The target is a HalOD1 output domain-containing protein from Halobacteria, possibly a single domain of it.

Target sequence: MSETASDAVRTDYHGTRPSEAVVLAVADARDTDPLDLEPLNNVIDPDALDRLFQSAGEESTVGELSFTMEGCEVVVHGDGDIVVTPPVTADEGGGPVAVRED

Starting minibinder: SLEFITLRFRFLILEKGGKKKKLLEKYKEKPFTVKISPDASEEDKRLVFRTLVRQPINLFKRYDPDDIKGAEVELDGNEKLAKLFREVLEEMLQ

Predicted starting complex, target first:
């Protein structure tokens, strides 16, 4: 009854590259090997991502960037946080086809 | 509060099939949303937009740049940011 359909992965990019942190977080959210993911470059330029969020080592001029990778919603915050939300999985609230019963 | 813009890219790409060329329309169906400090310099905002414009092109980099026959971008959000983005896009398409 208390099962969660999806759990966000929360991490940060302090001490590493934002691009690397994103890939690892997406792999974690999908419970898969990072090497099996589509390349980040298919979604966003990894060097550009790093430049946007690591250029000053402090508060970024980009407060937030969101995009989708591997079906996950990825949000990169200028304060150093990364939140990856896996794809929504239908559960009790969504019903199997067209009708929901309580 | 942060200024934001949402971007959806669409490219018209000439793709060669077999012994003839075909015009294909390629879509980037997954939008990007960027929230930028209103205090960010124009130079920094341009850097962000140059970065975002290059991403759809990088997705299709196996195509000859001359095979990209057009670009369309759907912009929603801050009008000042949208105007700046179009300037950057035009600059990069030259």
């Amino acid at each position: 009854m208390s099962e969660t359909a999806s759990d966000a992965v929360r991490t940060d990019y302090h001490g590493t590259r934002p691009s690397e942190a994103v890939v690892l977080a997406v792999a974690d959210a999908r419970d898969t090997d990072p090497l099996d993911l589509e390349p980040l470059n298919n979604v966003i330029d990894p060097d550009a991502l790093d430049r946007l969020f690591q250029s000053a080592g402090e508060e970024s001029t980009v407060g937030e960037l969101s995009f989708t990778m591997e079906g996950c919603e990825v949000v990169v915050h200028g304060d150093g946080d990364i939140v990856v939300t896996p794809p929504v999985t239908a559960d009790e609230g969504g019903g199997p086809v067209a009708v929901r019963e309580d | 509060s942060l200024e934001f813009i949402t971007l959806r890219f669409r490219f018209l790409i000439l793709e060669k099939g077999g012994k003839k060329k075909k015009l294909l329309e390629k879509y980037k169906e997954k939008p990007f949303t960027v929230k930028i400090s209103p205090d960010a310099s124009e130079e920094d905002k341009r850097l962000v937009f140059r970065t975002l414009v290059r991403q759809p092109i990088n997705l299709f980099k196996r195509y000859d740049p001359d095979d990209i026959k057009g670009a369309e971008v759907e912009l929603d959000g801050n009008e000042k940011l949208a105007k700046l983005f179009r300037e950057v896009l035009e600059e990069m398409l030259q």

All structures and binding effects here are computational predictions, with no experimental measurements behind them.

## Candidate 1

Asp44Asn and Gln55Val both fall in the binder's first helix. Asp44 rests against target Thr61, while Gln55 hydrogen-bonds to the backbone of target Asn42 and touches Val43.

The pair is predicted to be affinity-neutral, so the starting design remains the parent. Asn44 keeps the Thr61 contact, and Val55 gives up the hydrogen bond but meets target Ile44. Nonpolar contact may compensate for the lost bond.

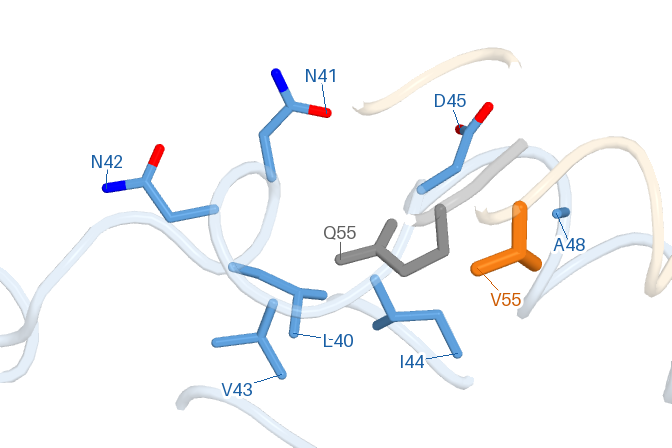
Gln55Val near target Asn42, Val43 and Ile44, with the old side chain gray, the new one orange and target residues blue. Here and below, any dashes link polar atoms that lie close in one sampled model; a bond that most other predictions lack is treated as absent in the text.

## Candidate 2

Thr51Pro changes a binder helix residue that lies against Ala48 and Leu52, in a helix of the target.

Should this change be made, predicted recognition of the target continues about unaltered, and the parent stays. Proline keeps both contacts, though the pose shifts: binder Ala40 and Asp44 leave target Thr61 and binder Val48 reaches it. The threonine hydroxyl appears dispensable.

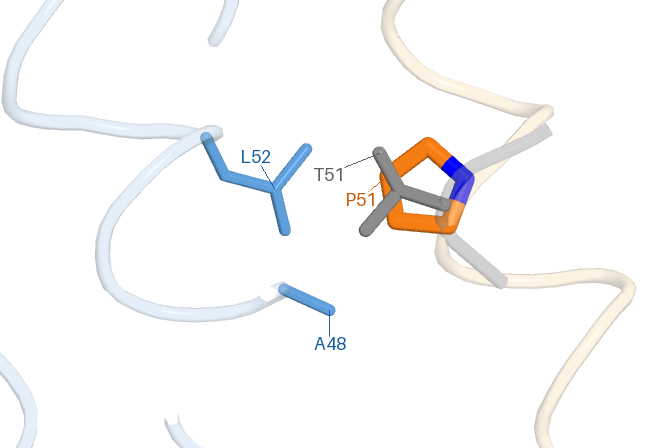
Thr51Pro beside target Ala48 and Leu52.

## Candidate 3

Thr33Asp comes with Lys61Ala. Thr33, in the binder's second strand, pairs backbone to backbone with target Ser66; the binder's helical Lys61 has no lasting contact.

Predicted affinity decreases relative to the parent, and the model cannot place the binder reliably. Aspartate suits strands less well than threonine and may weaken the pairing, although Lys61Ala could also contribute.

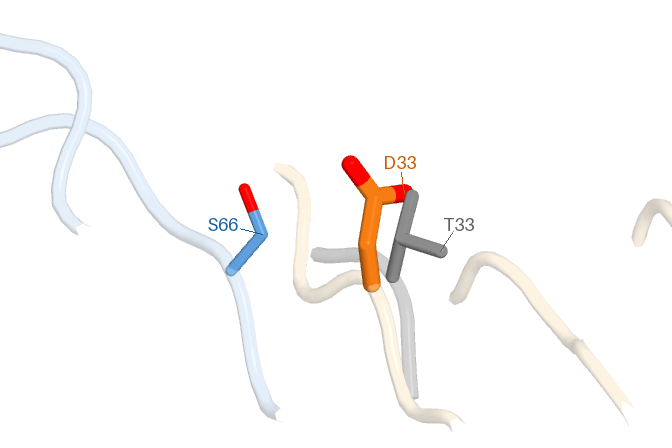
Thr33Asp next to target Ser66.

## Candidate 4

The binder receives Asp39Glu in a loop, and Gln55Asn and Leu59Ile in the helix. Of the old residues, only Gln55 consistently touches the target, at Asn42 and Val43.

Against the parent, this candidate likely ties on binding and is not kept. Asn55 trades the hydrogen bond for contact with target Ile44, Ile59 grazes target Asn42, and Glu39 stays clear. Again, the bond from position 55 seems replaceable.

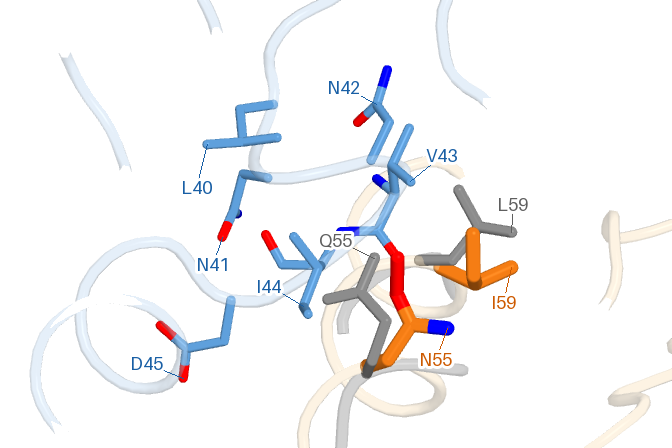
Gln55Asn and Leu59Ile near target Asn42, Val43 and Ile44.

## Candidate 5

Ile36Lys and Leu52Met alter two binder residues with only slight contacts. Ile36, in the second strand, brushes target Thr61 and Gly63, and the helical Leu52 brushes target Leu65.

The prediction is strongly affinity-reducing, with no dependable bound structure. Such light contacts hardly explain the loss. Ile36 may help support the binder's strand, a job poorly suited to charged lysine, but the two changes are not separated.

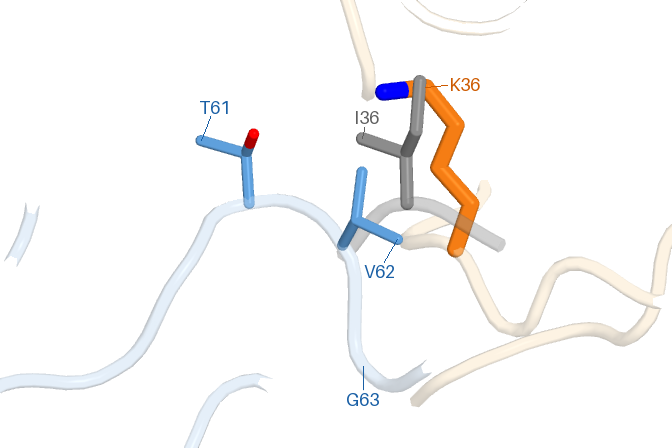
Ile36Lys near target Thr61, Val62 and Gly63.

## Candidate 6

Phe4Thr replaces an aromatic residue in the binder's first strand that makes no regular contact with the target.

With this change, predicted recognition improves, and the candidate becomes the parent. Thr4 also stays off the target, but binder Phe32 now packs against target Leu65. Candidate 1 gained that contact without benefit, so it is an incomplete explanation; threonine may act indirectly through the binder's own sheet.

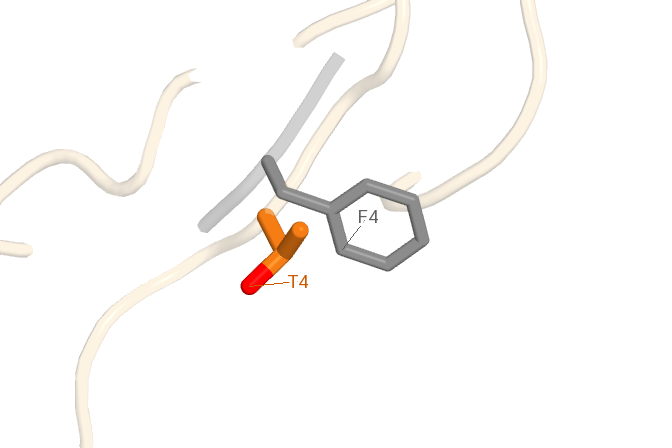
Phe4Thr, with no target residue close enough to draw.

## Candidate 7

Phe32Gln and Lys35Gln sit in the binder's second strand. Phe32 nestles against target Ile44, Leu65 and Phe67. Lys35 pairs with the backbone of target Gly63 and Glu64 and forms a salt bridge to Glu64.

Modelled affinity falls below the parent's. Gln32 only skims target Ser66 and Phe67, while Gln35 keeps the backbone bonds without the salt bridge. The pose shifts, bringing binder Tyr27 to target Ala98 and Arg100. Those additions apparently cannot make up for losing both a hydrophobic anchor and a charge pair.

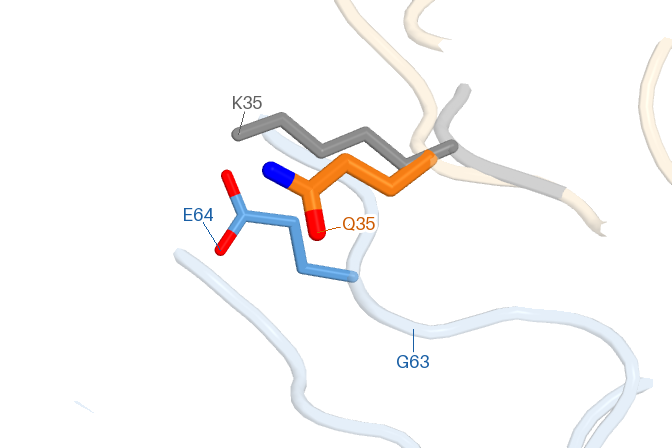
Lys35Gln beside target Gly63 and Glu64.

## Candidate 8

Ile36His is paired with Arg62Tyr. In the parent, Ile36 leans on target Thr61, and Arg62, in the binder's helix, hydrogen-bonds to target Asn42.

This candidate likely loses to the parent on binding by a wide margin, and its placement is uncertain. Histidine may fit poorly where a branched hydrocarbon sat, and tyrosine may fail to reproduce arginine's hydrogen bond.

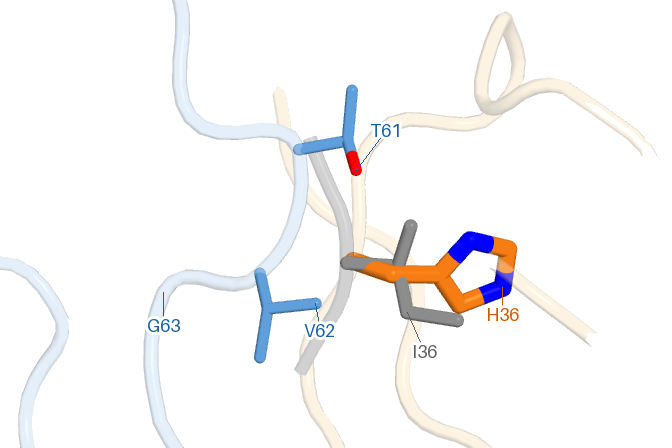
Ile36His near target Thr61, Val62 and Gly63.

## Candidate 9

Pro31Met, Val34Met and Lys35His all change the binder's second strand. Pro31 lightly touches target Ser66 and Phe67, Val34 skims target Val62, Glu64 and Leu65, and Lys35 holds the salt bridge to Glu64.

The set is computed to be strongly affinity-reducing. Met31 remains peripheral, Met34 packs against Leu65, and His35 keeps the backbone pairing. The salt bridge disappears, as does binder Leu2's contact with target Gly63. Losing the positive charge is a plausible cause, though the methionines may also disturb the strand.

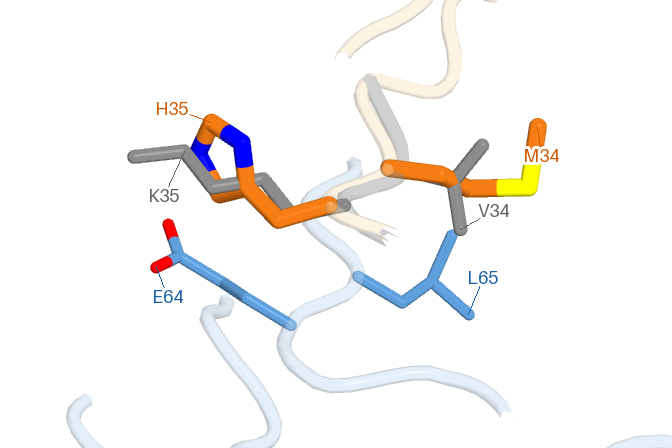
Lys35His and Val34Met by target Glu64 and Leu65, with the old binder laid onto the new pose.

## Candidate 10

Lys35Ala, Ile36Ala and Arg62Lys change the binder residues that meet target Glu64, Thr61 and Asn42, respectively.

Should all three be made, recognition is expected to deteriorate sharply. No trustworthy pose emerges. The alanines remove a charge and hydrophobic bulk from the pairing strand, which probably matters, and lysine may not replace arginine's hydrogen bonding.

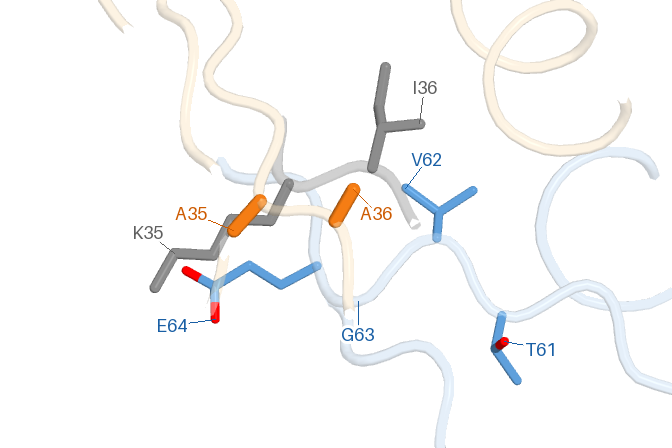
Lys35Ala and Ile36Ala along target Thr61, Val62, Gly63 and Glu64.

## Candidate 11

Lys35Phe accompanies Leu52Thr. The binder's Lys35 pairs with target Gly63 and Glu64, while its Leu52 just reaches target Leu65.

Predicted affinity drops far below the parent's, and the binding arrangement is unresolved. Phenylalanine offers Glu64 no countercharge, and threonine is smaller and less helix-friendly than leucine. Either could be responsible.

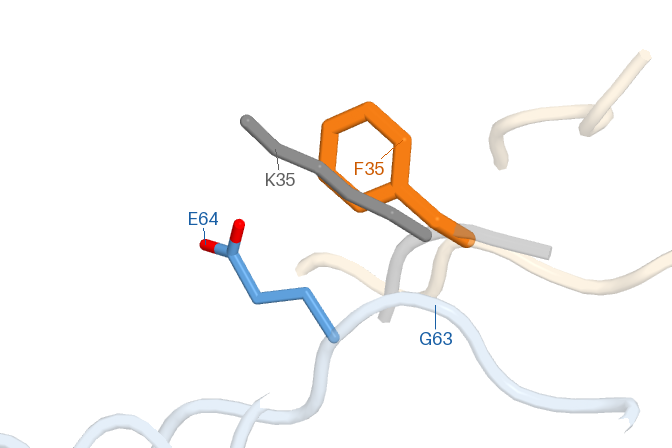
Lys35Phe beside target Gly63 and Glu64.

## Candidate 12

The changes are Leu2Ser, Ala40Ser and Asp44Thr. Leu2, near the binder's N terminus, touches target Gly63; loop residue Ala40 and helix residue Asp44 both meet target Thr61.

Against the parent, this candidate likely loses heavily on binding. Ser40 gains a hydrogen bond to the Thr61 backbone and Thr44 keeps its contact, but Ser2 leaves the target. The pose shifts, and binder Phe32 loses target Leu65. The lost nonpolar packing may outweigh the new bond.

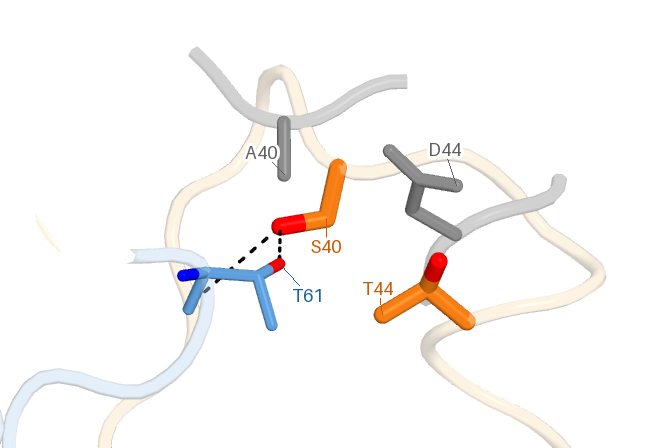
Asp44Thr and Ala40Ser around target Thr61.

## Candidate 13

Phe32Leu, Val34Thr and Leu52Arg alter three binder residues near target Leu65. Phe32 also contacts target Ile44 and Phe67, whereas Val34 and Leu52 touch the target only lightly.

The computed verdict is strongly affinity-reducing, with no reliable pose. Together the changes shrink an aromatic residue and bring a hydroxyl and a charge to a hydrophobic patch, a likely mismatch.

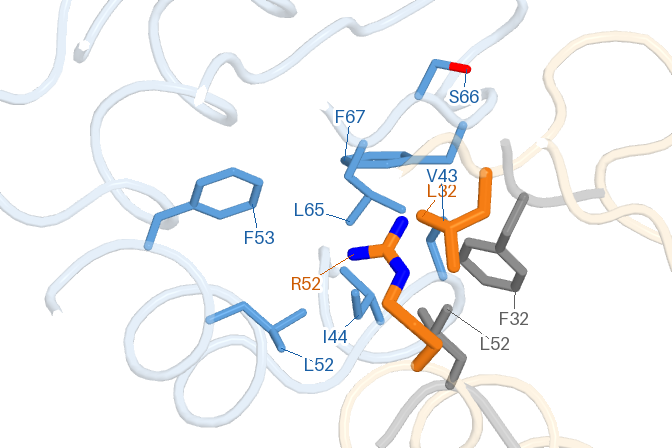
Phe32Leu and Leu52Arg near target Ile44, Leu52, Leu65 and Phe67, with the variant laid onto the parent's pose.

## Candidate 14

Lys28Glu and Lys30Arg lie in the binder's second strand, and Ser37Asn in the following loop. Lys28 is off the interface, Lys30 grazes target Asn42, and Ser37 bonds backbone to backbone with target Thr61.

With these changes, predicted recognition improves, making this the new parent. Asn37 keeps the backbone bond, packs against Thr61 and hydrogen-bonds to target Glu59. Binder Asn58 also reaches target Asn42, while Glu28 and Arg30 add no contacts. Asparagine's larger polar side chain may suit this target loop, though its contribution is not isolated.

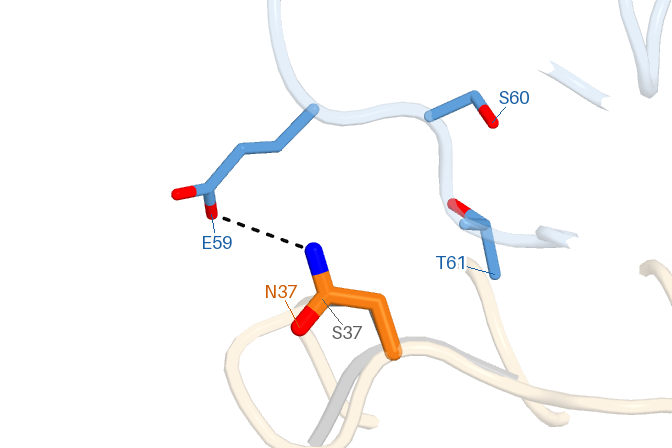
Ser37Asn by target Glu59, Ser60 and Thr61, with the old binder laid onto the new pose.

## Candidate 15

Gln55Ser shortens a binder residue that now hydrogen-bonds to the backbone of target Ile44 and Asp45 and rests against Ile44.

Predicted affinity is maintained, and the parent stays. Ser55 keeps the Ile44 contact without either bond, and binder Asn37 loses its bond to target Glu59. These polar links seem to contribute little overall.

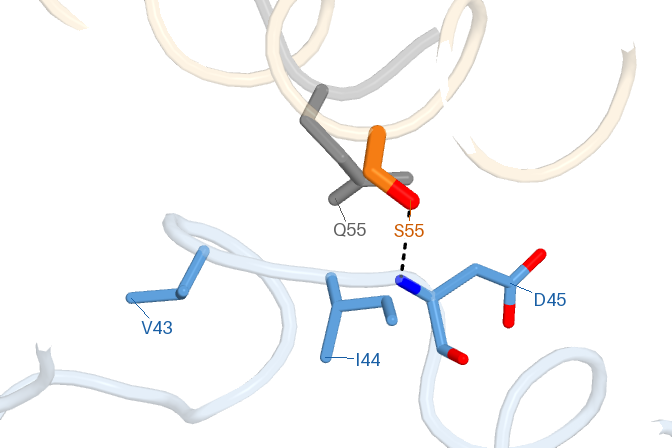
Gln55Ser near target Val43, Ile44 and Asp45.

## Candidate 16

Gln55Asn returns, this time with Gly77Ala. Gln55 bonds to target Ile44 and Asp45, while Gly77 sits in a binder loop off the interface.

This candidate likely loses to the parent on binding. Asn55 retains only its packing against Ile44, and binder Val34 loses contact with target Leu65. Since serine and an earlier asparagine were tolerated at 55, Gly77Ala is a reasonable suspect, perhaps straining its loop.

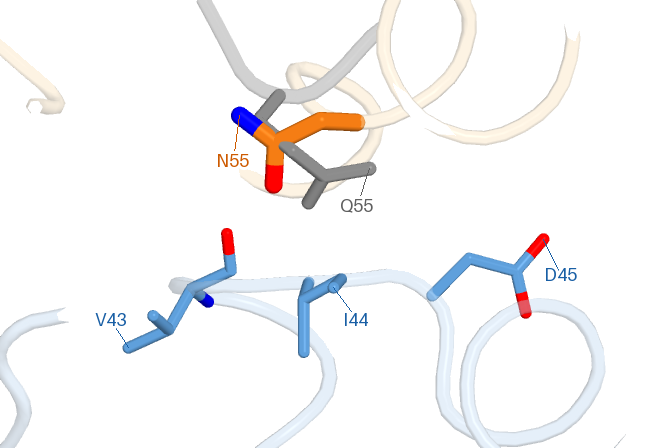
Gln55Asn near target Val43, Ile44 and Asp45.

## Candidate 17

Arg54Asp and Pro56Met flank Gln55 in the binder's helix. Neither old residue consistently touches the target.

The pair is predicted to be affinity-enhancing and becomes the parent. The new residues stay off the target too, but Gln55 now packs against target Asp45 and Ala48, and binder Arg62 hydrogen-bonds to target Asn42. Binder Val34 loses its packing and Asn37 its bond to target Glu59. Removing proline may regularize the helix and reposition its neighbours, although Arg54Asp could share the credit.

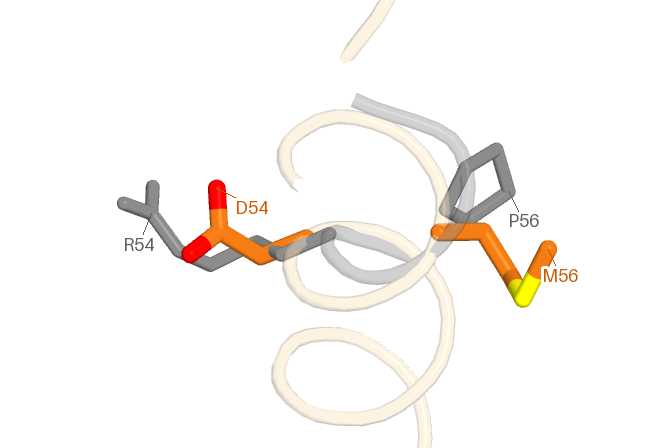
Arg54Asp and Pro56Met, with the old binder laid onto the new pose and no target residue close enough to draw.

## Candidate 18

Gln55Tyr and Arg62Leu both change the binder's helix. Gln55 bonds to the backbone of target Asp45 and touches Ala48; Arg62 bonds to target Asn42.

Should both be made, recognition is expected to deteriorate greatly. Tyr55 lies against target Val43 and Ile44 instead, and Leu62 loses contact. With smaller residues tolerated at 55, the likely culprits are tyrosine's bulk, the missing arginine bond, or both.

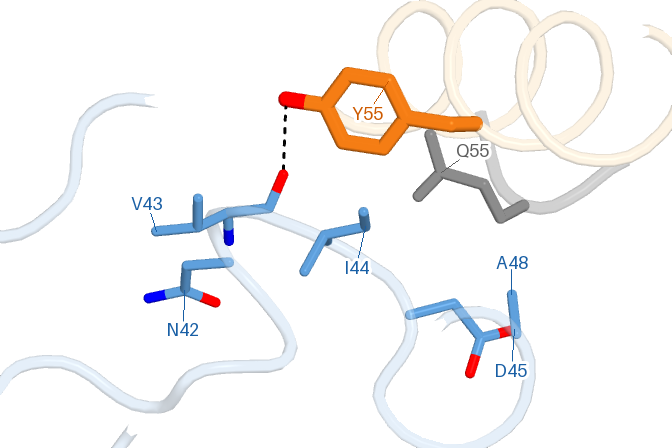
Gln55Tyr among target Asn42, Val43, Ile44, Asp45 and Ala48.

## What the predictions favor

Candidate 17 is the best design overall, carrying Phe4Thr, Lys28Glu, Lys30Arg, Ser37Asn, Arg54Asp and Pro56Met. Its predicted binding is far better than the starting design's, and its interface is modelled with confidence.

Final sequence: SLETITLRFRFLILEKGGKKKKLLEKYEERPFTVKINPDASEEDKRLVFRTLVDQMINLFKRYDPDDIKGAEVELDGNEKLAKLFREVLEEMLQ

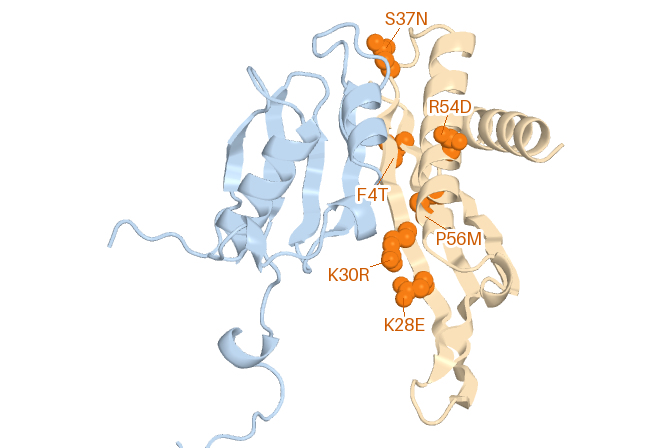
The final complex, with the target pale blue, the binder pale orange and side chains that differ from the start as orange spheres.

The predictions favor a binder strand that pairs with the target's backbone, through Thr33 to target Ser66, Lys35 to Gly63 and Glu64, and the adjoining Asn37 to Thr61. Along it, they favor an aromatic residue at 32 for the target's Ile44, Leu65 and Phe67 patch, a positive charge at 35 for target Glu64, and branched hydrophobic residues at 34 and 36. Binder Leu2 adds nonpolar contact with target Gly63.

On the binder's helix, Val48 and Thr51 supply compact side chains against target Leu52, with Leu52 of the binder best left as it is and Arg62 bonding to target Asn42. Position 55 accepts several small or medium side chains. Threonine at 4 and the Asp54 and Met56 pair are favored without touching the target.

Avoid removing the charge at 35, making the hydrophobic positions polar, or trading nonpolar packing for an extra hydrogen bond. Every candidate that replaces Phe32, Lys35, Ile36, Leu52 or Arg62 in the binder is predicted to bind less well, but each carries several changes, so their individual importance remains an inference.